Designing a minibinder for a PTS EIIA type-4 domain-containing protein from Bacillota

Target sequence: MKERRTVIATHGTLAEGFRSALSIIAGADGVEAYNCYTTEDFNLQSTIDQIMKKHDPETEELFVFTDLFGGSVNNGFVKALQDYRFHLITNTSLGLLIDFHLTQPEVETLKAKLLTNEFNAVYCNDLIGSMSGIEEDL

Starting binder: HRPETYAEVMAAVMALIQEYRDEAQRNSGDPEAAREIAREAIREMLELLERYEESLDEDDEEDLEDARFVMAMLASMRDRLDSQ

A model of the two together, with the target as the first chain:
């Protein structure tokens, strides 16, 4: 059985925010957070190389979650797919990360969940308004 | 009017991704329709990024590099769809 490894990489300290919330909400342990561009000498390629240096795809299944499609963090990891074998998910959210941690999905199940828009933002006022008052105003 | 920022352009690109995902879901089970949905999405995203590129001067080097990488990725996807 391969060990599963979760990496979160984002612009700014968002990755640590995700890791911290996962620890509190889901009891997650061992999630790695990389807060990109938080220092003047930050180097994205060096960070990616550091992540990949310990990665053996025969014994480890690596999942990398990034903040933004088209952003430099994700673009750097997209380039890394040419040289390394891992799974890359962009536009991550706390809901997705919690579900991923709790259900430990096989890759094909994860891909199917990503297609269904399961983790989209919700405008909660419409839910309350629909339930509480629309028909009364007629 | 001010020029759009890279963040604003990418927000529009993400909205297009969402719109075409929703349309693809409504047409699940039809591979030809899914391919056409993907082709149209790629075309619209490239148009947004090309207009952004045209609006820049040389001072926006990092955002320009990111935009061009995404454009190259989208062009590769389009070419693969066109070869099917």
């Amino acid at each position: 059985m391969k060990e599963r490894r979760t990496v979160i990489a984002t612009h700014g300290t968002l990755a640590e925010g995700f890791r911290s919330a996962l620890s509190i909400i889901a009891g997650a342990d061992g999630v790695e957070a990389y807060n990109c561009y938080t220092t003047e000498d930050f180097n994205l390629q060096s960070t990616i190389d550091q992540i990949m240096k310990k990665h053996d795809p025969e014994t480890e299944e690596l999942f990398v979650f990034t903040d933004l499609f088209g952003g430099s963090v994700n673009n750097g990891f997209v380039k890394a797919l040419q040289d390394y074998r891992f799974h890359l998910i962009t536009n991550t959210s706390l809901g997705l990360l919690i579900d991923f941690h709790l259900t430990q999905p096989e890759v094909e199940t994860l891909k199917a969940k990503l297609l269904t828009n399961e983790f989209n933002a919700v405008y909660c006022n419409d839910l309350i308004g629909s339930m509480s008052g629309i028909e009364e105003d007629l | 009017h001010r020029p759009e920022t890279y963040a604003e352009v990418m927000a529009a690109v993400m909205a297009l991704i969402q719109e075409y995902r929703d349309e693809a879901q409504r047409n699940s089970g039809d591979p030809e329709a899914a391919r056409e949905i993907a082709r149209e999405a790629i075309r619209e995203m490239l148009e947004l990024l090309e207009r952004y590129e045209e609006s820049l001067d040389e001072d926006d080097e990092e955002d320009l590099e990111d935009a061009r990488f995404v454009m190259a990725m989208l062009a590769s996807m389009r070419d693969r769809l066109d070869s099917q």

All structures and binding effects described here come from computation, and none has been measured.

Problem. The starting binder is the first reference. How does it fare with Y6H/R21I/F69W?

Solution. These changes are expected to hurt, so the reference stays. Its Tyr6 hydrogen-bonds to the backbone of target Gly70, its Arg21 grazes target Leu114 and Asn117, and its Phe69 rests on target Asn75, Val78 and Lys79. The variant cannot be placed reliably. Histidine may be too short to replace the tyrosine, but any of the changes could be responsible.

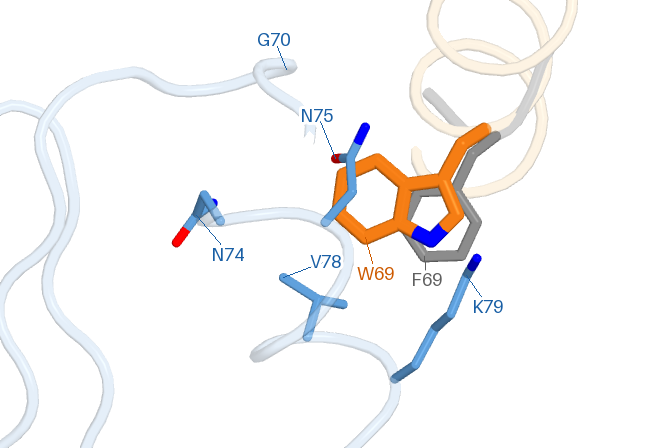
F69W overlaid on the reference pose near target Asn75, Val78 and Lys79, with the old side chain gray, the new one orange and target residues blue. These views use one predicted model apiece and draw its polar contacts as dashes; some don't hold up in repeat predictions, and the text doesn't count them.

Problem. What does M10R/R21K/E58P do?

Solution. The variant is superior by the score and becomes the reference. Binder Met10 lay against target Phe69, whereas Arg10 also covers target Gly70. Binder Lys21 improves on the arginine's glancing contact, packing against target Leu115 and hydrogen-bonding to the Leu114 backbone, whose carbonyl is a natural partner for its amine. Binder Asp66 gains hydrogen bonds with target Ser72 and Asn75. Position 58, in a binder loop, has no lasting contact before or after.

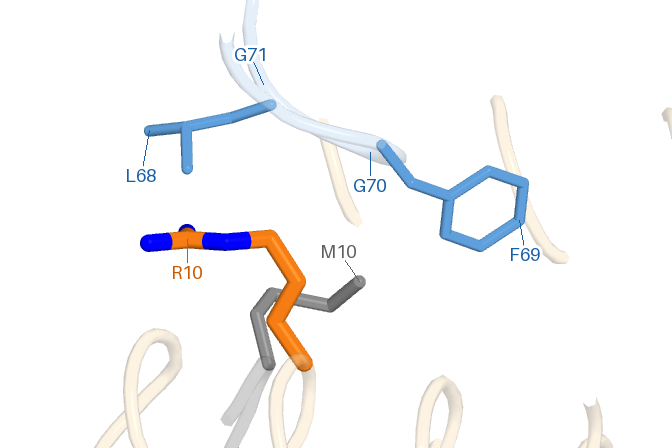
M10R beside target Leu68, Phe69, Gly70 and Gly71.

Problem. What follows from M14V/D66T/M73I?

Solution. This combination is expected to hurt badly and is dropped. In the reference, both methionines touch target Phe69, Met14 also reaches target Asn91, and Asp66 bonds to target Ser72 and Asn75. No dependable pose emerges for the variant. All three replacements branch close to the backbone, which could limit their reach and unsettle the binder's helices.

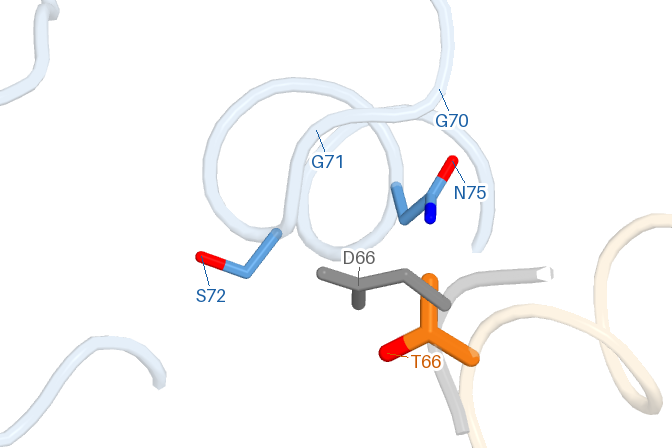
D66T overlaid on the reference pose near target Ser72 and Asn75.

Problem. How does R10E/M14W/K21I in the first helix compare?

Solution. It is far inferior by the score, and the reference stands. With no trustworthy pose, the reasons are inferred. Glu10 reverses the charge beside target Phe69 and Gly70, Trp14 adds bulk where methionine met target Phe69 and Asn91, and Ile21 cannot supply lysine's hydrogen bond to the target Leu114 backbone.

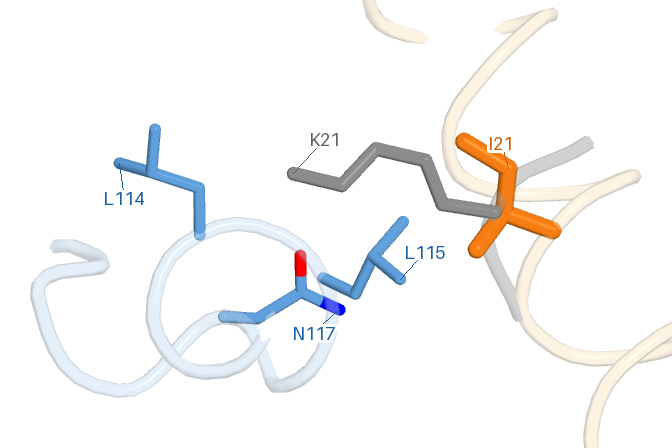
K21I overlaid on the reference pose near target Leu114, Leu115 and Asn117.

Problem. What happens with Y6Q/R10F/Q18L?

Solution. The changes are expected to hurt greatly and are discarded, and the binding pose is uncertain. Binder Gln18 only brushed target Asn117 and Asn120, though leucine offers those amides no polar partner. Replacing Tyr6 and Arg10 together may matter more, since both cover target Gly70, where the lack of a side chain exposes the backbone.

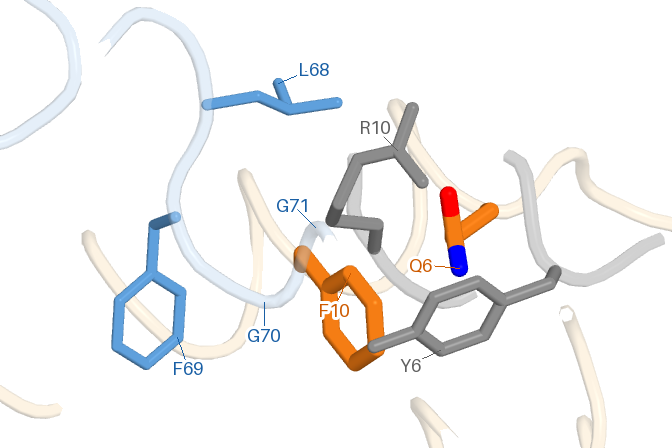
R10F and Y6Q beside target Leu68, Phe69, Gly70 and Gly71.

Problem. What is the effect of the conservative set Q18N/E47D/D66N?

Solution. It is expected to help greatly, and this variant becomes the reference. The shorter Asn18 turns a marginal contact into hydrogen bonds with target Asn117 and Asn120. Asn66 keeps aspartate's partners, target Ser72 and Asn75, and its amide may suit them because it both donates and accepts hydrogen bonds. Binder position 47 has no persistent contact either way.

Elsewhere, binder Met14 and Ile17 gain target Val122 and Lys21 bonds to the target Ala121 backbone, while Arg10 leaves target Phe69. No single change can be given the credit.

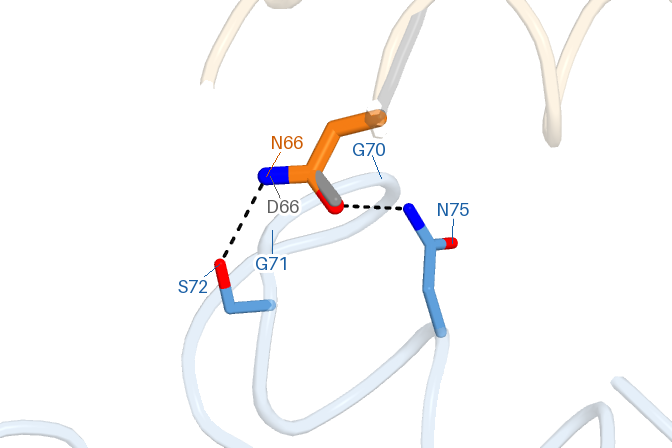
D66N near target Ser72 and Asn75, with the earlier binder overlaid on the new pose.

Problem. Where does K21R/F69W/R80D land?

Solution. It is inferior by the score and is not kept. Binder Arg21 preserves lysine's bonds to the target Leu114 and Ala121 backbones. However, Trp69 loses target Val78, and the short, acidic Asp80 gives up arginine's packing and hydrogen bond at target Ser130. Binder Met14, Ile17 and Ser76 also lose contact with target Asn91, Val122 and Met131, respectively. This thinner interface plausibly explains the decline.

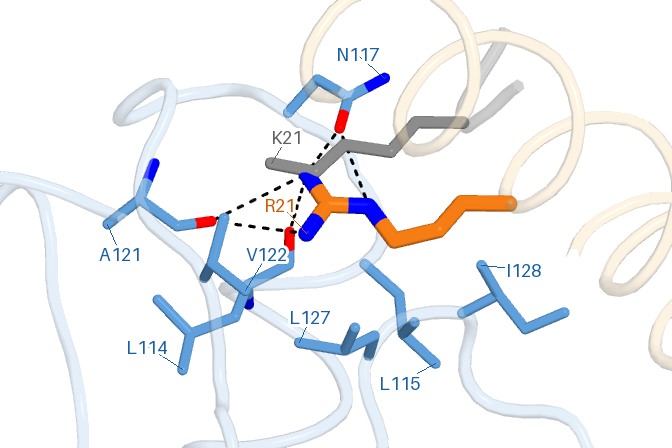
K21R beside target Leu114, Leu115, Asn117 and Ala121.

Problem. How about Y6F/R10G/V70I?

Solution. By the score this variant is far inferior, so it is set aside. Its placement is unresolved. Phe6 lacks the hydroxyl that lets tyrosine bond to target Gly70, and Gly10 removes the side chain lying on target Leu68 and Gly70 while probably weakening the helix. Binder Ile70 adds bulk where valine met target Phe69.

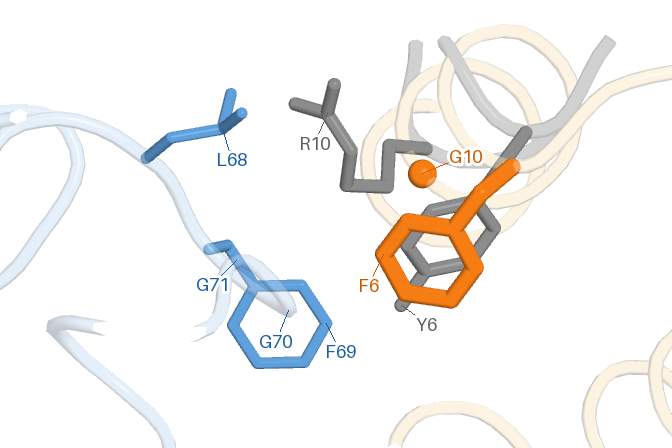
Y6F and R10G beside target Leu68, Phe69 and Gly70.

Problem. What comes of Y6R/V70M/R80Y?

Solution. The set is expected to hurt severely, leaving the reference in place. It replaces the binder's ring on target Gly70, its compact valine on target Phe69 and its arginine bonded to the target Ser130 backbone. The new side chains may fit those surfaces poorly, but without a credible pose the cause stays open.

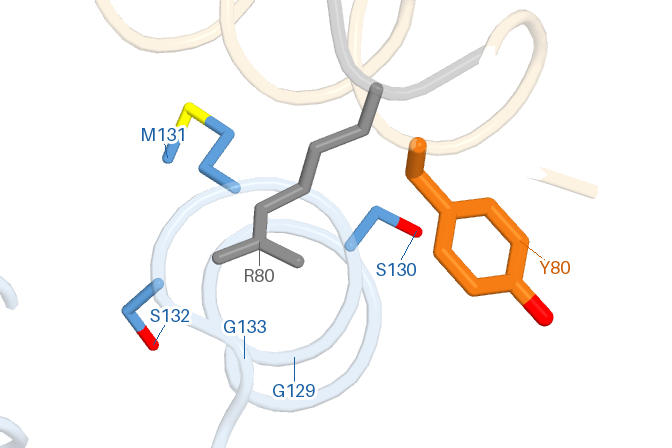
R80Y overlaid on the reference pose near target Ser130, Met131 and Ser132.

Problem. How does the binder respond to L48I/A72G/M73L?

Solution. These changes are expected to help and are carried forward. Binder Met73, by now lying against target Ile128 and Met131, gives way to a leucine that meets target Val78, a reasonable hydrophobic match. Binder positions 48 and 72 form no stable contacts before or after, and binder Ser76 and Arg80 lose packing on target Met131 and Ser130. The contacts alone do not explain the gain.

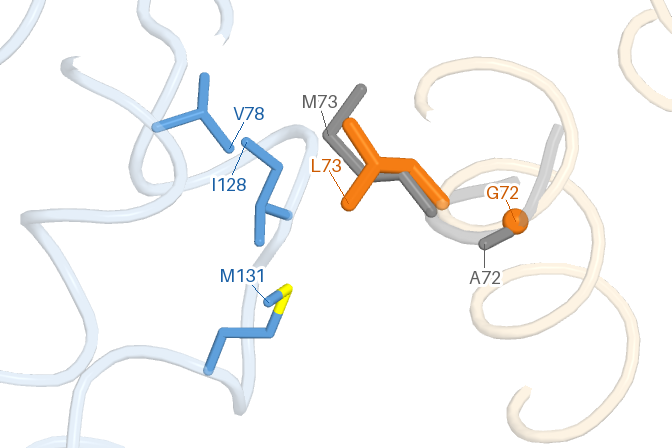
M73L and A72G with target Val78, Ile128 and Met131.

Problem. What does the aromatic set R10F/Q25Y/M77W bring?

Solution. The variant is far inferior by the score and is dropped. Binder Phe10 adds target Phe69 to the existing Gly70 contact, Trp77 keeps target Leu127, and Tyr25 loses glutamine's faint touch on target Thr116. The binder also shifts: Tyr6 and Arg80 gain packing on target Gly71 and Ser130, while Lys21 loses target Asn117. The large rings may force a poorer overall fit despite the added contacts.

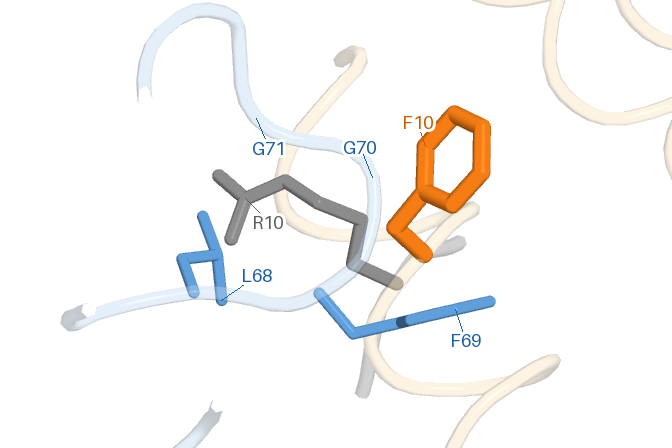
R10F beside target Leu68, Phe69, Gly70 and Gly71.

Problem. How does M14H/E65Y/N66S fare?

Solution. It is expected to hurt substantially, so the reference holds. No clear pose is found. Binder Glu65 had no regular target partner, which points toward the other changes. His14 puts a polar ring where methionine touched target Phe69, Asn91 and Val122, and Ser66 may be too short to bridge target Ser72 and Asn75.

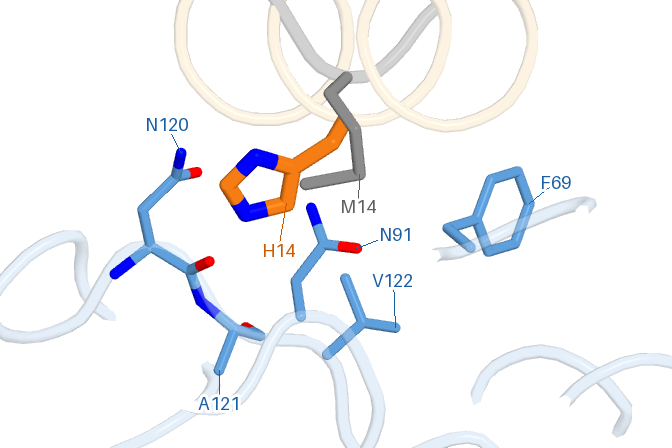
M14H overlaid on the reference pose near target Phe69, Asn91 and Val122.

Problem. And M14Q/N66H/M77Q?

Solution. The score marks this variant as far inferior, and it is not adopted. Its position on the target is doubtful. Glutamine resembles methionine in length, but its amide probably suits neither target Phe69 and Val122 at binder position 14 nor target Leu127 at position 77. His66 may also miss asparagine's hydrogen-bond geometry.

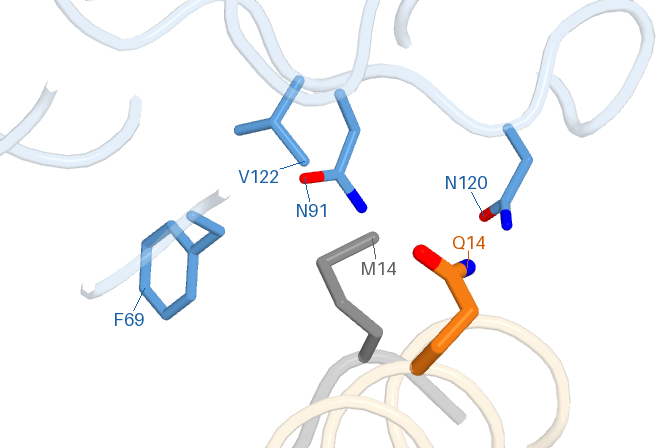
M14Q overlaid on the reference pose near target Phe69, Asn91 and Val122.

Problem. What is the outcome of A24Y/F69V/M77L?

Solution. Superior by the score, this variant takes over as the reference. Binder Tyr24 reaches target Leu115, which alanine did not. Binder Val69 retains phenylalanine's contacts with target Asn75, Val78 and Lys79, so a ring seems unnecessary there. Leu77 packs on target Ile128 as well as Leu127.

Binder Ile17 also gains target Leu127, and Tyr20 packs and hydrogen-bonds at target Ile128. This broader hydrophobic coverage may outweigh the packing that Met14 and Asn18 lose with target Asn91 and Asn117.

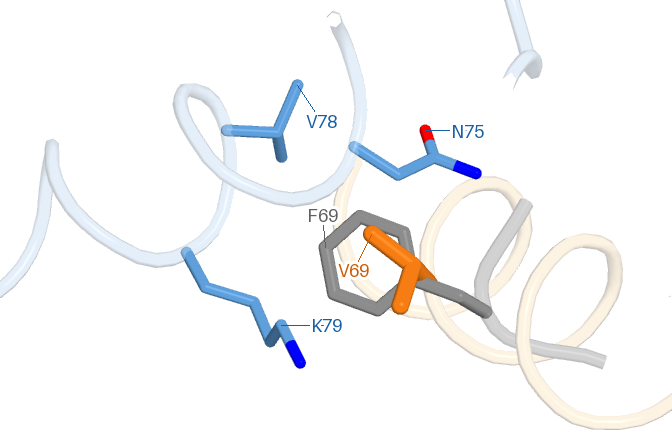
F69V beside target Asn75, Val78 and Lys79.

Problem. What results from R10K/M14Q/Q25M?

Solution. These changes are expected to hurt markedly and are left out, and the model cannot settle on a pose. Lys10 keeps the charge but lacks arginine's flat end for covering target Gly70. Gln14 again brings polarity to target Phe69 and Val122, and Met25 cannot replace the hydrogen bond that glutamine now makes to the target Leu115 backbone.

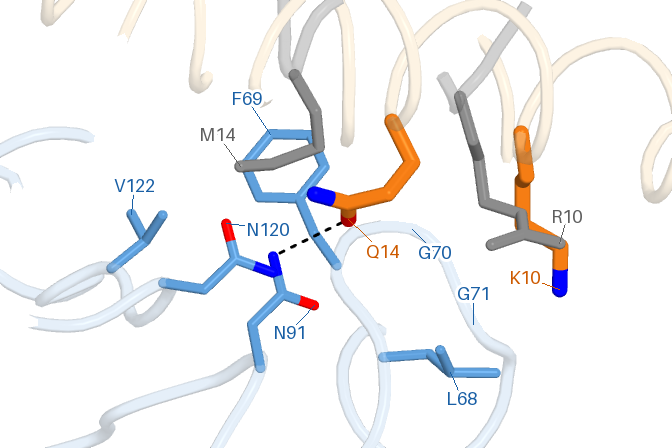
R10K and M14Q with target Phe69, Gly70 and Val122.

Problem. How does I42W/L73F/L74I compare?

Solution. It is far inferior by the score, so the reference is unchanged. In that reference, binder Ile42 packs on target Ile128, Leu73 meets target Val78 and Leu127, and Leu74 skims Leu127. Two large rings could overfill this region, although the variant has no reliable pose to confirm it.

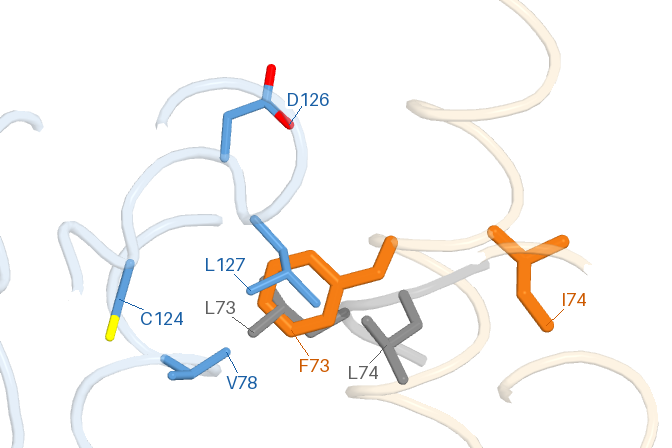
L73F and L74I near target Val78 and Leu127.

The best design overall combines M10R/R21K/E58P, Q18N/E47D/D66N, L48I/A72G/M73L and A24Y/F69V/M77L. It is far superior to the start by the score, and its interface is predicted with confidence.

Final binder: HRPETYAEVRAAVMALINEYKDEYQRNSGDPEAAREIAREAIREMLDILERYEESLDPDDEEDLENARVVMGLLASLRDRLDSQ

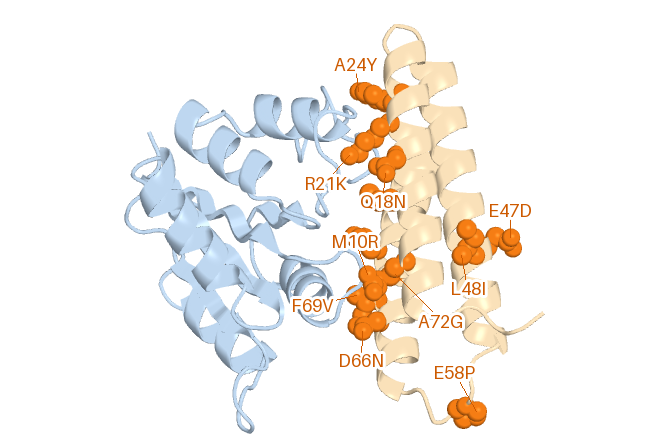
The final complex, with the target pale blue, the binder pale orange and side chains that differ from the start as orange spheres.

The predictions favor a hydrophobic center built from moderately sized aliphatic side chains. Binder Val13, Met14, Ile17 and Val70 surround target Phe69, with Met14 and Ile17 also meeting Val122. Binder Val69 and Leu73 cover target Val78, while Ile42, Leu73, Leu77 and Leu81 share the patch at target Leu127 and Ile128.

Around that center, they favor side chains that pack on the target's loops or hydrogen-bond to its backbone: binder Tyr6 and Arg10 at target Gly70, Tyr20 at Ile128, Lys21 at Leu114, Phe119 and Ala121, Tyr24 and Gln25 at Leu115, and Arg80 at Asn125. Short amides suit the polar side chains, with binder Asn18 meeting target Asn120 and Asn66 bridging Ser72 and Asn75. Binder Glu65 adds a salt bridge to target Lys79.

The predictions disfavor replacing binder Tyr6 or Met14, putting isoleucine at 21, using threonine, serine or histidine at 66, and adding large rings at 42, 73 or 77 or tryptophan at 69. Because changes were always tested in groups, these preferences describe patterns across variants rather than isolated effects.